# Fitting a helical minibinder to the loops of an 8-oxo-dGTP diphosphatase

A site built largely from loops asks a binder to cover nonpolar side chains while replacing the water it strips from nearby polar groups. Here that site belongs to an 8-oxo-dGTP diphosphatase from Bacillota, and a 63-residue minibinder meets it with helices 1 and 3. All structures and binding effects below are model predictions, not experimental findings.

Target: MKTMEIVCGILHDEDGYLIARRGKGIHENIWEFPGGKVENGETKEEAILRELKEELNLTCQVEGYLTSIDDVREDVVLHVHAYRCKVICGEMKLRVHHEVCKVRLDEIYAYPFEKADAPILEALRVYEGKSKEN

Starting binder: GLAEGYTQEDANRMLMELIRLYDRGEYERAREAALRLLEVVRDVPPFYEAVRSSLAAIEEAMQ

This is the structural model for those sequences.
Amino acid sequence: MKTMEIVCGILHDEDGYLIARRGKGIHENIWEFPGGKVENGETKEEAILRELKEELNLTCQVEGYLTSIDDVREDVVLHVHAYRCKVICGEMKLRVHHEVCKVRLDEIYAYPFEKADAPILEALRVYEGKSKEN
Amino acid sequence: GLAEGYTQEDANRMLMELIRLYDRGEYERAREAALRLLEVVRDVPPFYEAVRSSLAAIEEAMQ
Repeated sequence: MKTMEIVCGILHDEDGYLIARRGKGIHENIWEFPGGKVENGETKEEAILRELKEELNLTCQVEGYLTSIDDVREDVVLHVHAYRCKVICGEMKLRVHHEVCKVRLDEIYAYPFEKADAPILEALRVYEGKSKEN
Repeated sequence: GLAEGYTQEDANRMLMELIRLYDRGEYERAREAALRLLEVVRDVPPFYEAVRSSLAAIEEAMQ
């Protein structure tokens, strides 16, 4: 079984978490955090910053690692690594996504998400709980 | 909210199943699965609209 290293970026500001869908096709009409494959010669942090620039035209900074999860498919295992990111500059342009929304965490559960992203949402819930207490 | 007796996990599983049926070319079964899921998510607009879109794609494939 082949493996693939994937990164995704958790962009959060006062308006909420940025989520996106790639299109209206049956496989594209599910919401996700932006991201993509780690390429040869990149670190995971380099990959997510490149992906956010390429996909959204945003220059970002990694704030920290959130979690990793495995998405087991028929012929491949996707190792997905989620990083919290902050926008430094740039005017957002949707180069691969059909639509984005910014939503609070409690609103995000009303959106259909990829199976792999559900554990990421749980990790965010835990992260927010710790941040509010401290 | 979701229809009585259904969780978010249930709705997501139903969505994955209709997509799997569609991928296998079982379009009538996929359509029936989509119609059932629409009733589950009727009061959850983002999910409802996503399932409506899937249903349209399934029906187009059946033509």

Each mutant is built on the best design so far, called the reference, and compared with it.

## 1. P46N

Binder P46, in helix 3, rests against target A110 and Y111. With P46N in place, the binder is predicted to bind far worse. No reliable pose emerges, so there are no contacts to explain the loss. P46 stays.

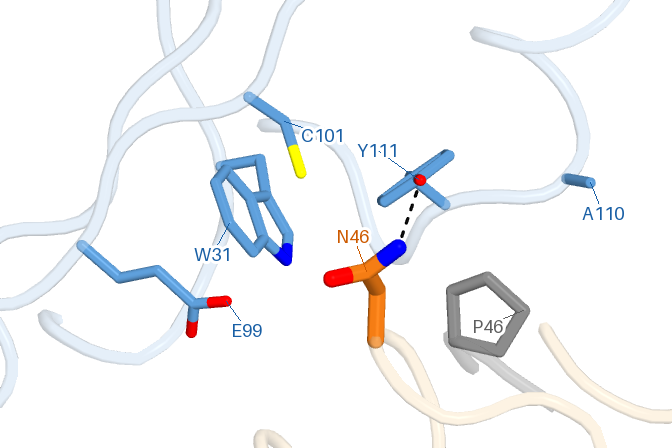
P46N near target A110 and Y111, with the old side chain gray, the new one orange and target residues blue. Dashes in these pictures mark polar contacts in a single prediction; the text follows the consensus of the predictions, so the two can differ.

## 2. S53V

Binder S53, in helix 3, only grazes target K24 and N29. After S53V, expected affinity is about level with the reference. Valine settles against target K24, and binder Q8 gains a hydrogen bond to the target Y111 backbone, apparently for little net benefit. The edit is not kept.

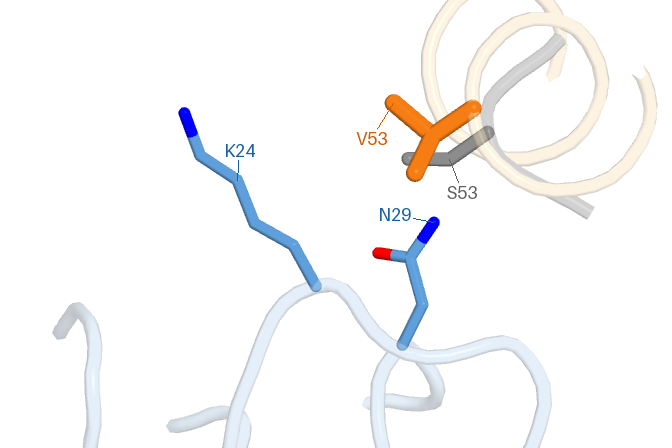
S53V beside target K24 and N29.

## 3. Q8Y

Binder Q8, in helix 1, lies against target Y109 and hydrogen-bonds to its backbone. The computed affinity of Q8Y comes out ahead of the reference. Tyrosine gives up that bond but covers both target Y109 and A110, so its broad ring probably repays the loss through packing. This mutant becomes the reference.

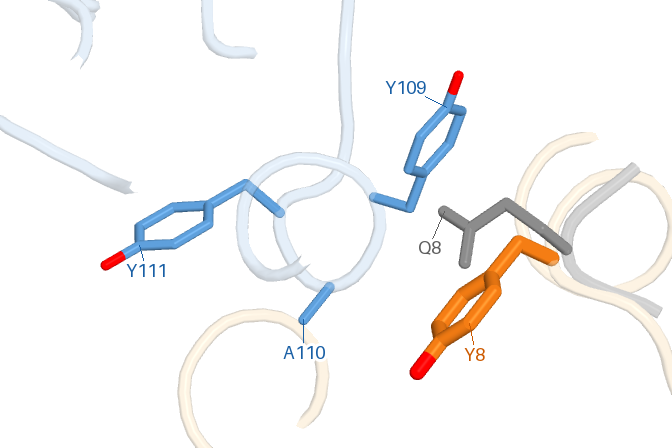
Q8Y beside target Y109, A110 and Y111.

## 4. L18Q and I19W

In helix 1, binder L18 brushes target I26 and binder I19 sits against it. The calculations indicate that L18Q with I19W strongly disfavors complex formation. The binder has no dependable pose. Added polarity at 18 or bulk at 19 could be responsible, and both edits are dropped.

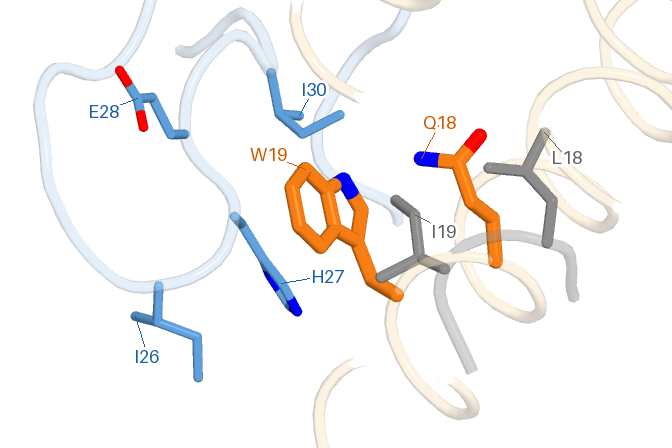
L18Q and I19W near target I26, H27, E28 and I30.

## 5. Y8Q and D23H

Binder Y8 covers target Y109 and A110, while binder D23, farther along helix 1, hydrogen-bonds to target H27. With Y8Q and D23H, modelled binding is far worse, and no convincing pose is found. The mutant amounts to the starting design plus D23H, which casts suspicion on the histidine. Neither edit is kept.

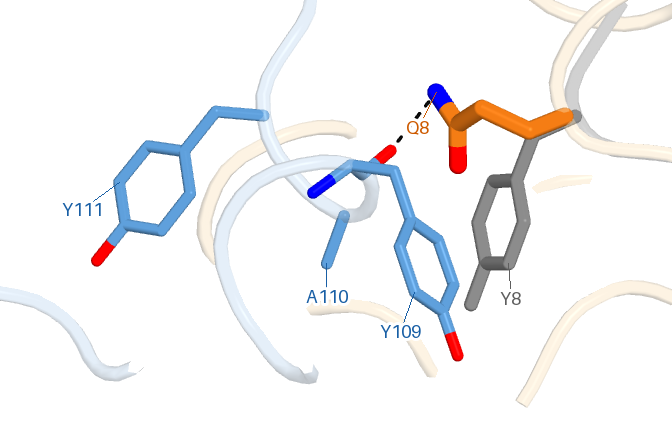
Y8Q beside target Y109, A110 and Y111.

## 6. N12Q

Binder N12, in helix 1, scarcely reaches target P112 and F113. After N12Q, the binder shows a predicted gain in affinity. Glutamine hydrogen-bonds to the target F113 backbone, probably because its extra methylene brings the amide within range. Binder Y8 also trades its contact with target A110 for bonds to the backbone of target Y111 and F113. N12Q joins the reference.

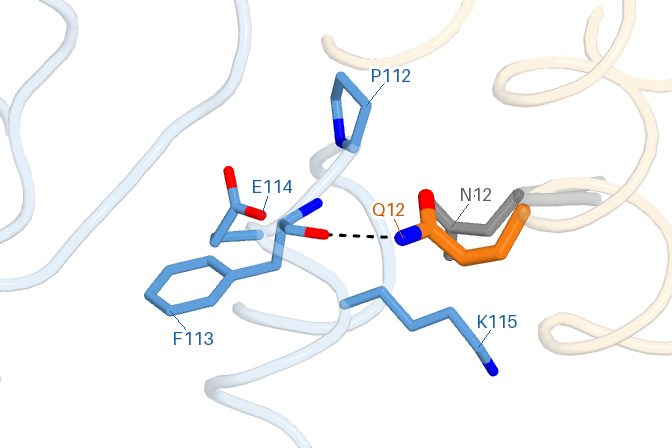
N12Q beside target P112, F113, E114 and K115.

## 7. Y22M

Binder Y22, in helix 1, leans on target I26. The modelled affinity of Y22M falls far behind the reference. Methionine finds no lasting contact, and binder I19 shifts from target I26 to H27. Hydrogen bonds from binder Y8 and A50 are also lost. The ring seems to give target I26 a firm surface that a flexible chain does not, and Y22 stays.

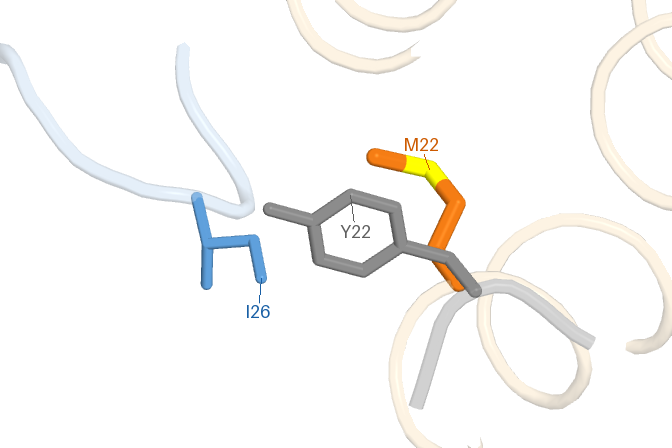
Y22M near target I26, with the old binder laid onto the new pose.

## 8. A50D

Binder A50, in helix 3, touches target P112 and hydrogen-bonds through its own backbone to target N29. By calculation, A50D strongly disfavors the complex. Yet aspartate keeps those contacts and adds a salt bridge to target R21 and a hydrogen bond to target W31. Dehydrating a carboxylate in close quarters may cost more than these bonds return. A50 stays.

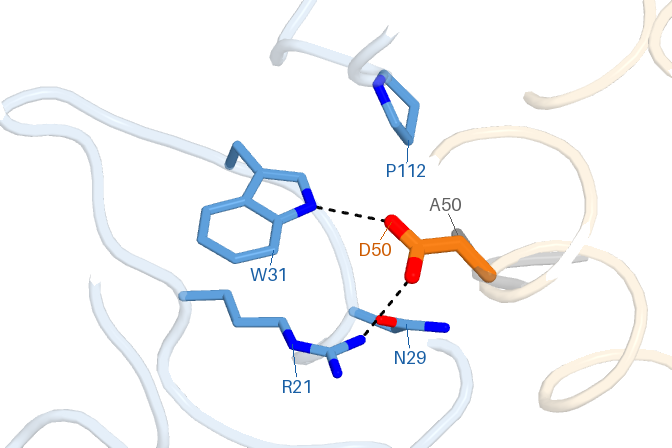
A50D among target R21, N29, W31 and P112.

## 9. P46V

Binder P46 still contacts target A110 and Y111. With P46V, the binder is expected to bind about equally well. Valine retains only the target Y111 contact, while contacts elsewhere are both gained and lost. Proline's ring therefore appears dispensable, but the reference is unchanged.

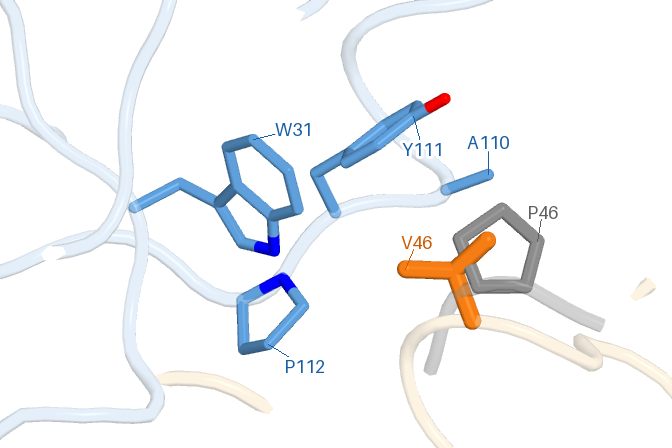
P46V near target W31, A110, Y111 and P112.

## 10. A50Q

Binder A50 meets target N29 and P112 with only its backbone and a methyl group. After A50Q, predicted affinity drops below the reference. Glutamine adds hydrogen bonds and packing with target N29 and W31, but binder F47 loses target Y111, as it does with aspartate. Larger polar side chains may disturb the seating of helix 3 even without a charge. The edit is discarded.

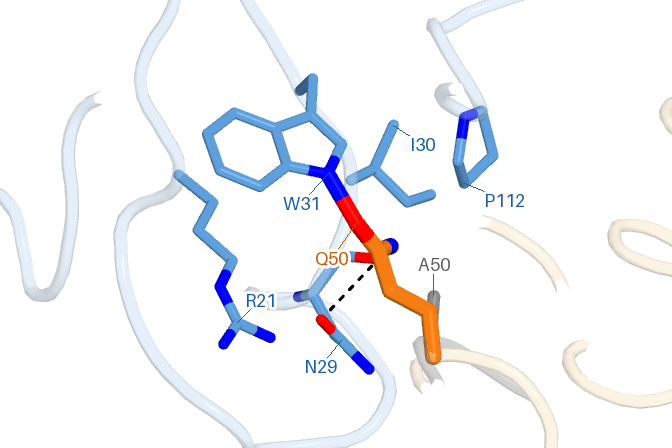
A50Q among target R21, N29, I30, W31 and P112.

## 11. S54Y

Binder S54, in helix 3, touches target I26 and hydrogen-bonds to target N29. The computed affinity of S54Y trails the reference. Tyrosine lies against target I30 instead, the pose shifts, and binder Y8 loses its bonds to the target backbone. The ring is probably too large for the original arrangement, and is not kept.

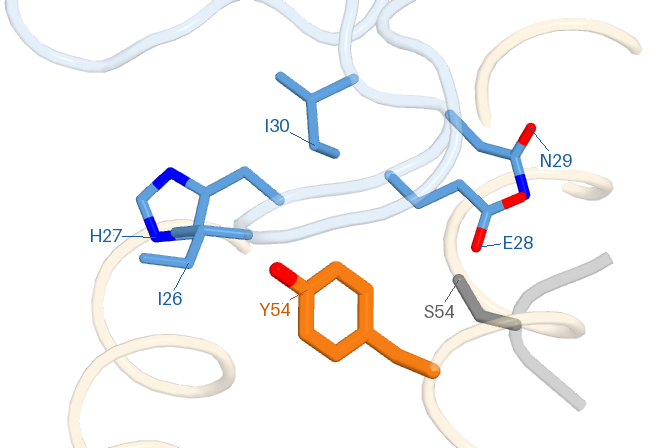
S54Y beside the target loop from I26 to I30.

## 12. I58Y

Binder I58, late in helix 3, contacts target I26. The calculations indicate that I58Y weighs heavily against complex formation. Tyrosine still touches target I26, and elsewhere one hydrogen bond is exchanged for another, so the contacts do not explain so large a loss. I58 stays.

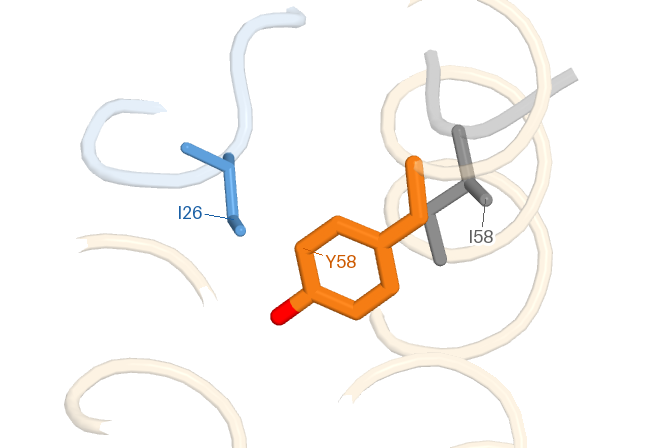
I58Y beside target I26.

## 13. M16Y

Binder M16, in helix 1, makes only glancing contact with target I30. With M16Y in place, predicted binding improves. Tyrosine lies against target I30, E114 and K115 and hydrogen-bonds to the backbone of target F113 and K115. A ring tipped with a hydroxyl plausibly suits this mix of side-chain surface and available backbone. M16Y is carried forward.

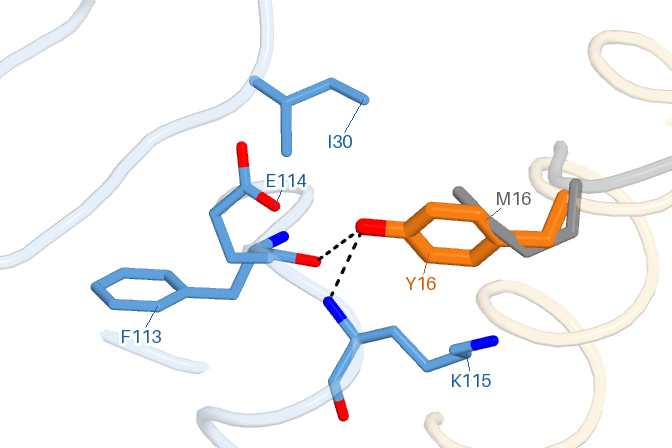
M16Y among target I30, F113, E114 and K115.

## 14. Y8H and Y16M

Binder Y8 engages target Y109 and the Y111 backbone, while binder Y16 spans target I30 and F113 to K115. After Y8H and Y16M, the binder shows a large loss in expected affinity. Histidine touches target Y109 and bonds to its backbone, much as the original glutamine does, and methionine hardly reaches target I30. Losing both tyrosines' contacts likely explains the result, though each edit's share is uncertain. Both are dropped.

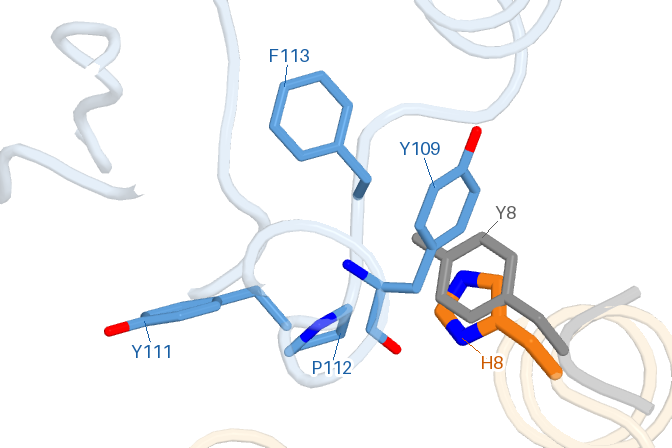
Y8H beside target Y109, Y111, P112 and F113.

## 15. D23I

Binder D23 hydrogen-bonds to target H27. The modelled affinity of D23I comes out roughly even with the reference. Isoleucine makes no persistent target contact, while binder I19 picks up target H27. The hydrogen bond seems expendable, so its loss alone is unlikely to explain mutant 5. The reference keeps D23.

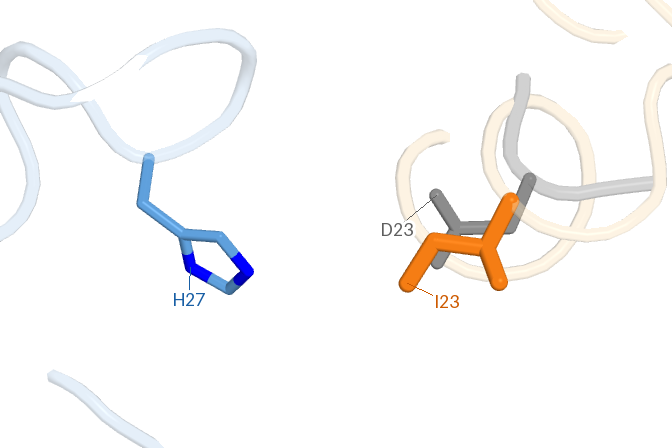
D23I near target H27.

## 16. F47M

Binder F47, in helix 3, lies across target A110, Y111 and P112, with a hydrogen bond between its backbone and that of target A110. By calculation, F47M disfavors the complex. Methionine keeps only target P112, and binder Y8 and Y16 each lose contacts. The phenyl ring may hold this target segment in register with the binder. F47 stays.

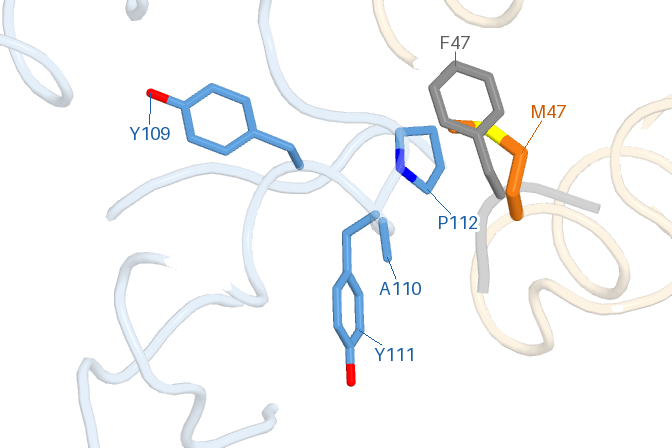
F47M beside target Y109, A110, Y111 and P112.

## 17. S54V and A57K

In helix 3, binder S54 touches target I26, and binder A57 has no consistent target partner. With S54V and A57K, the binder is predicted to bind better. Valine stays against target I26 and lysine reaches target G25, with no salt bridge seen. Binder I19 moves from target I26 to H27, which loses its bond to binder D23. A compact nonpolar group at 54, longer reach at 57, or both may account for the gain. The pair enters the reference.

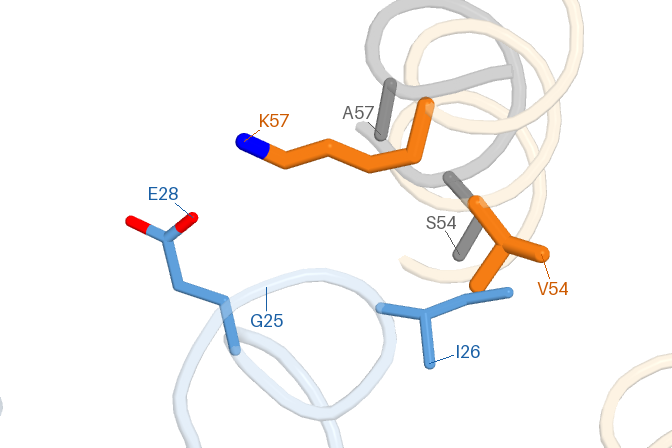
S54V and A57K near target G25, I26 and E28.

## 18. Y16M and P46E

Binder Y16 bonds to the target backbone from F113 to K115 and lies along target E114 and K115, while binder P46 touches target A110 and Y111. After Y16M and P46E, expected affinity is about unchanged. Methionine keeps only target K115 and glutamate only target Y111. New packing of binder Q12 against target F113 and A118 may compensate, but the edits' separate effects are unknown. Neither is kept.

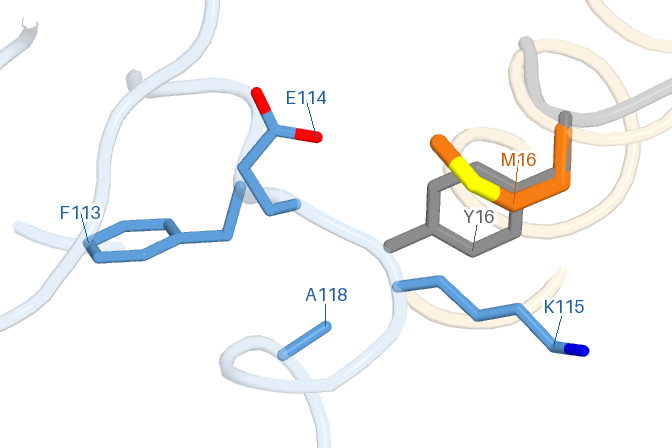
Y16M near target F113, E114, K115 and A118.

## The final design

Mutant 17 is the best design. It carries Q8Y, N12Q, M16Y, S54V and A57K, has a confidently modelled interface, and is predicted to bind far better than the start.

Final binder: GLAEGYTYEDAQRMLYELIRLYDRGEYERAREAALRLLEVVRDVPPFYEAVRSVLAKIEEAMQ

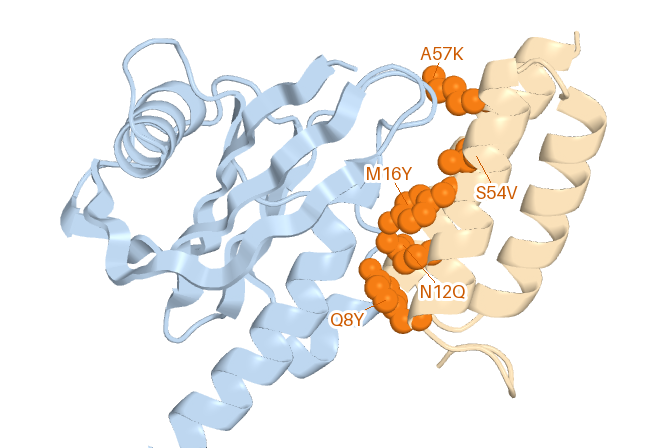
The final complex, with the target pale blue, the binder pale orange and side chains that differ from the start as orange spheres.

## What this target wants

Along target Y109 to K115, the predictions favor side chains that supply packing and reach the backbone: tyrosine at binder 8, glutamine at 12 and tyrosine at 16, although methionine at 16 comes out even when paired with P46E. They also prefer phenylalanine to methionine at binder 47, over target A110 and P112.

Around target G25 and I26, they favor keeping tyrosine at binder 22 and isoleucine at 58, with valine at 54 and lysine at 57 supported only as a pair. Binder 50, against target N29 and P112, does best as a small alanine. There is some latitude at binder 23, 46 and 53, where D23I, P46V and S53V change little.

The predictions argue against tyrosine at binder 54 or 58, asparagine at 46, L18Q with I19W, and probably histidine at 23. They also disfavor aspartate and glutamine at binder 50, where extra hydrogen bonds come with weaker modelled binding.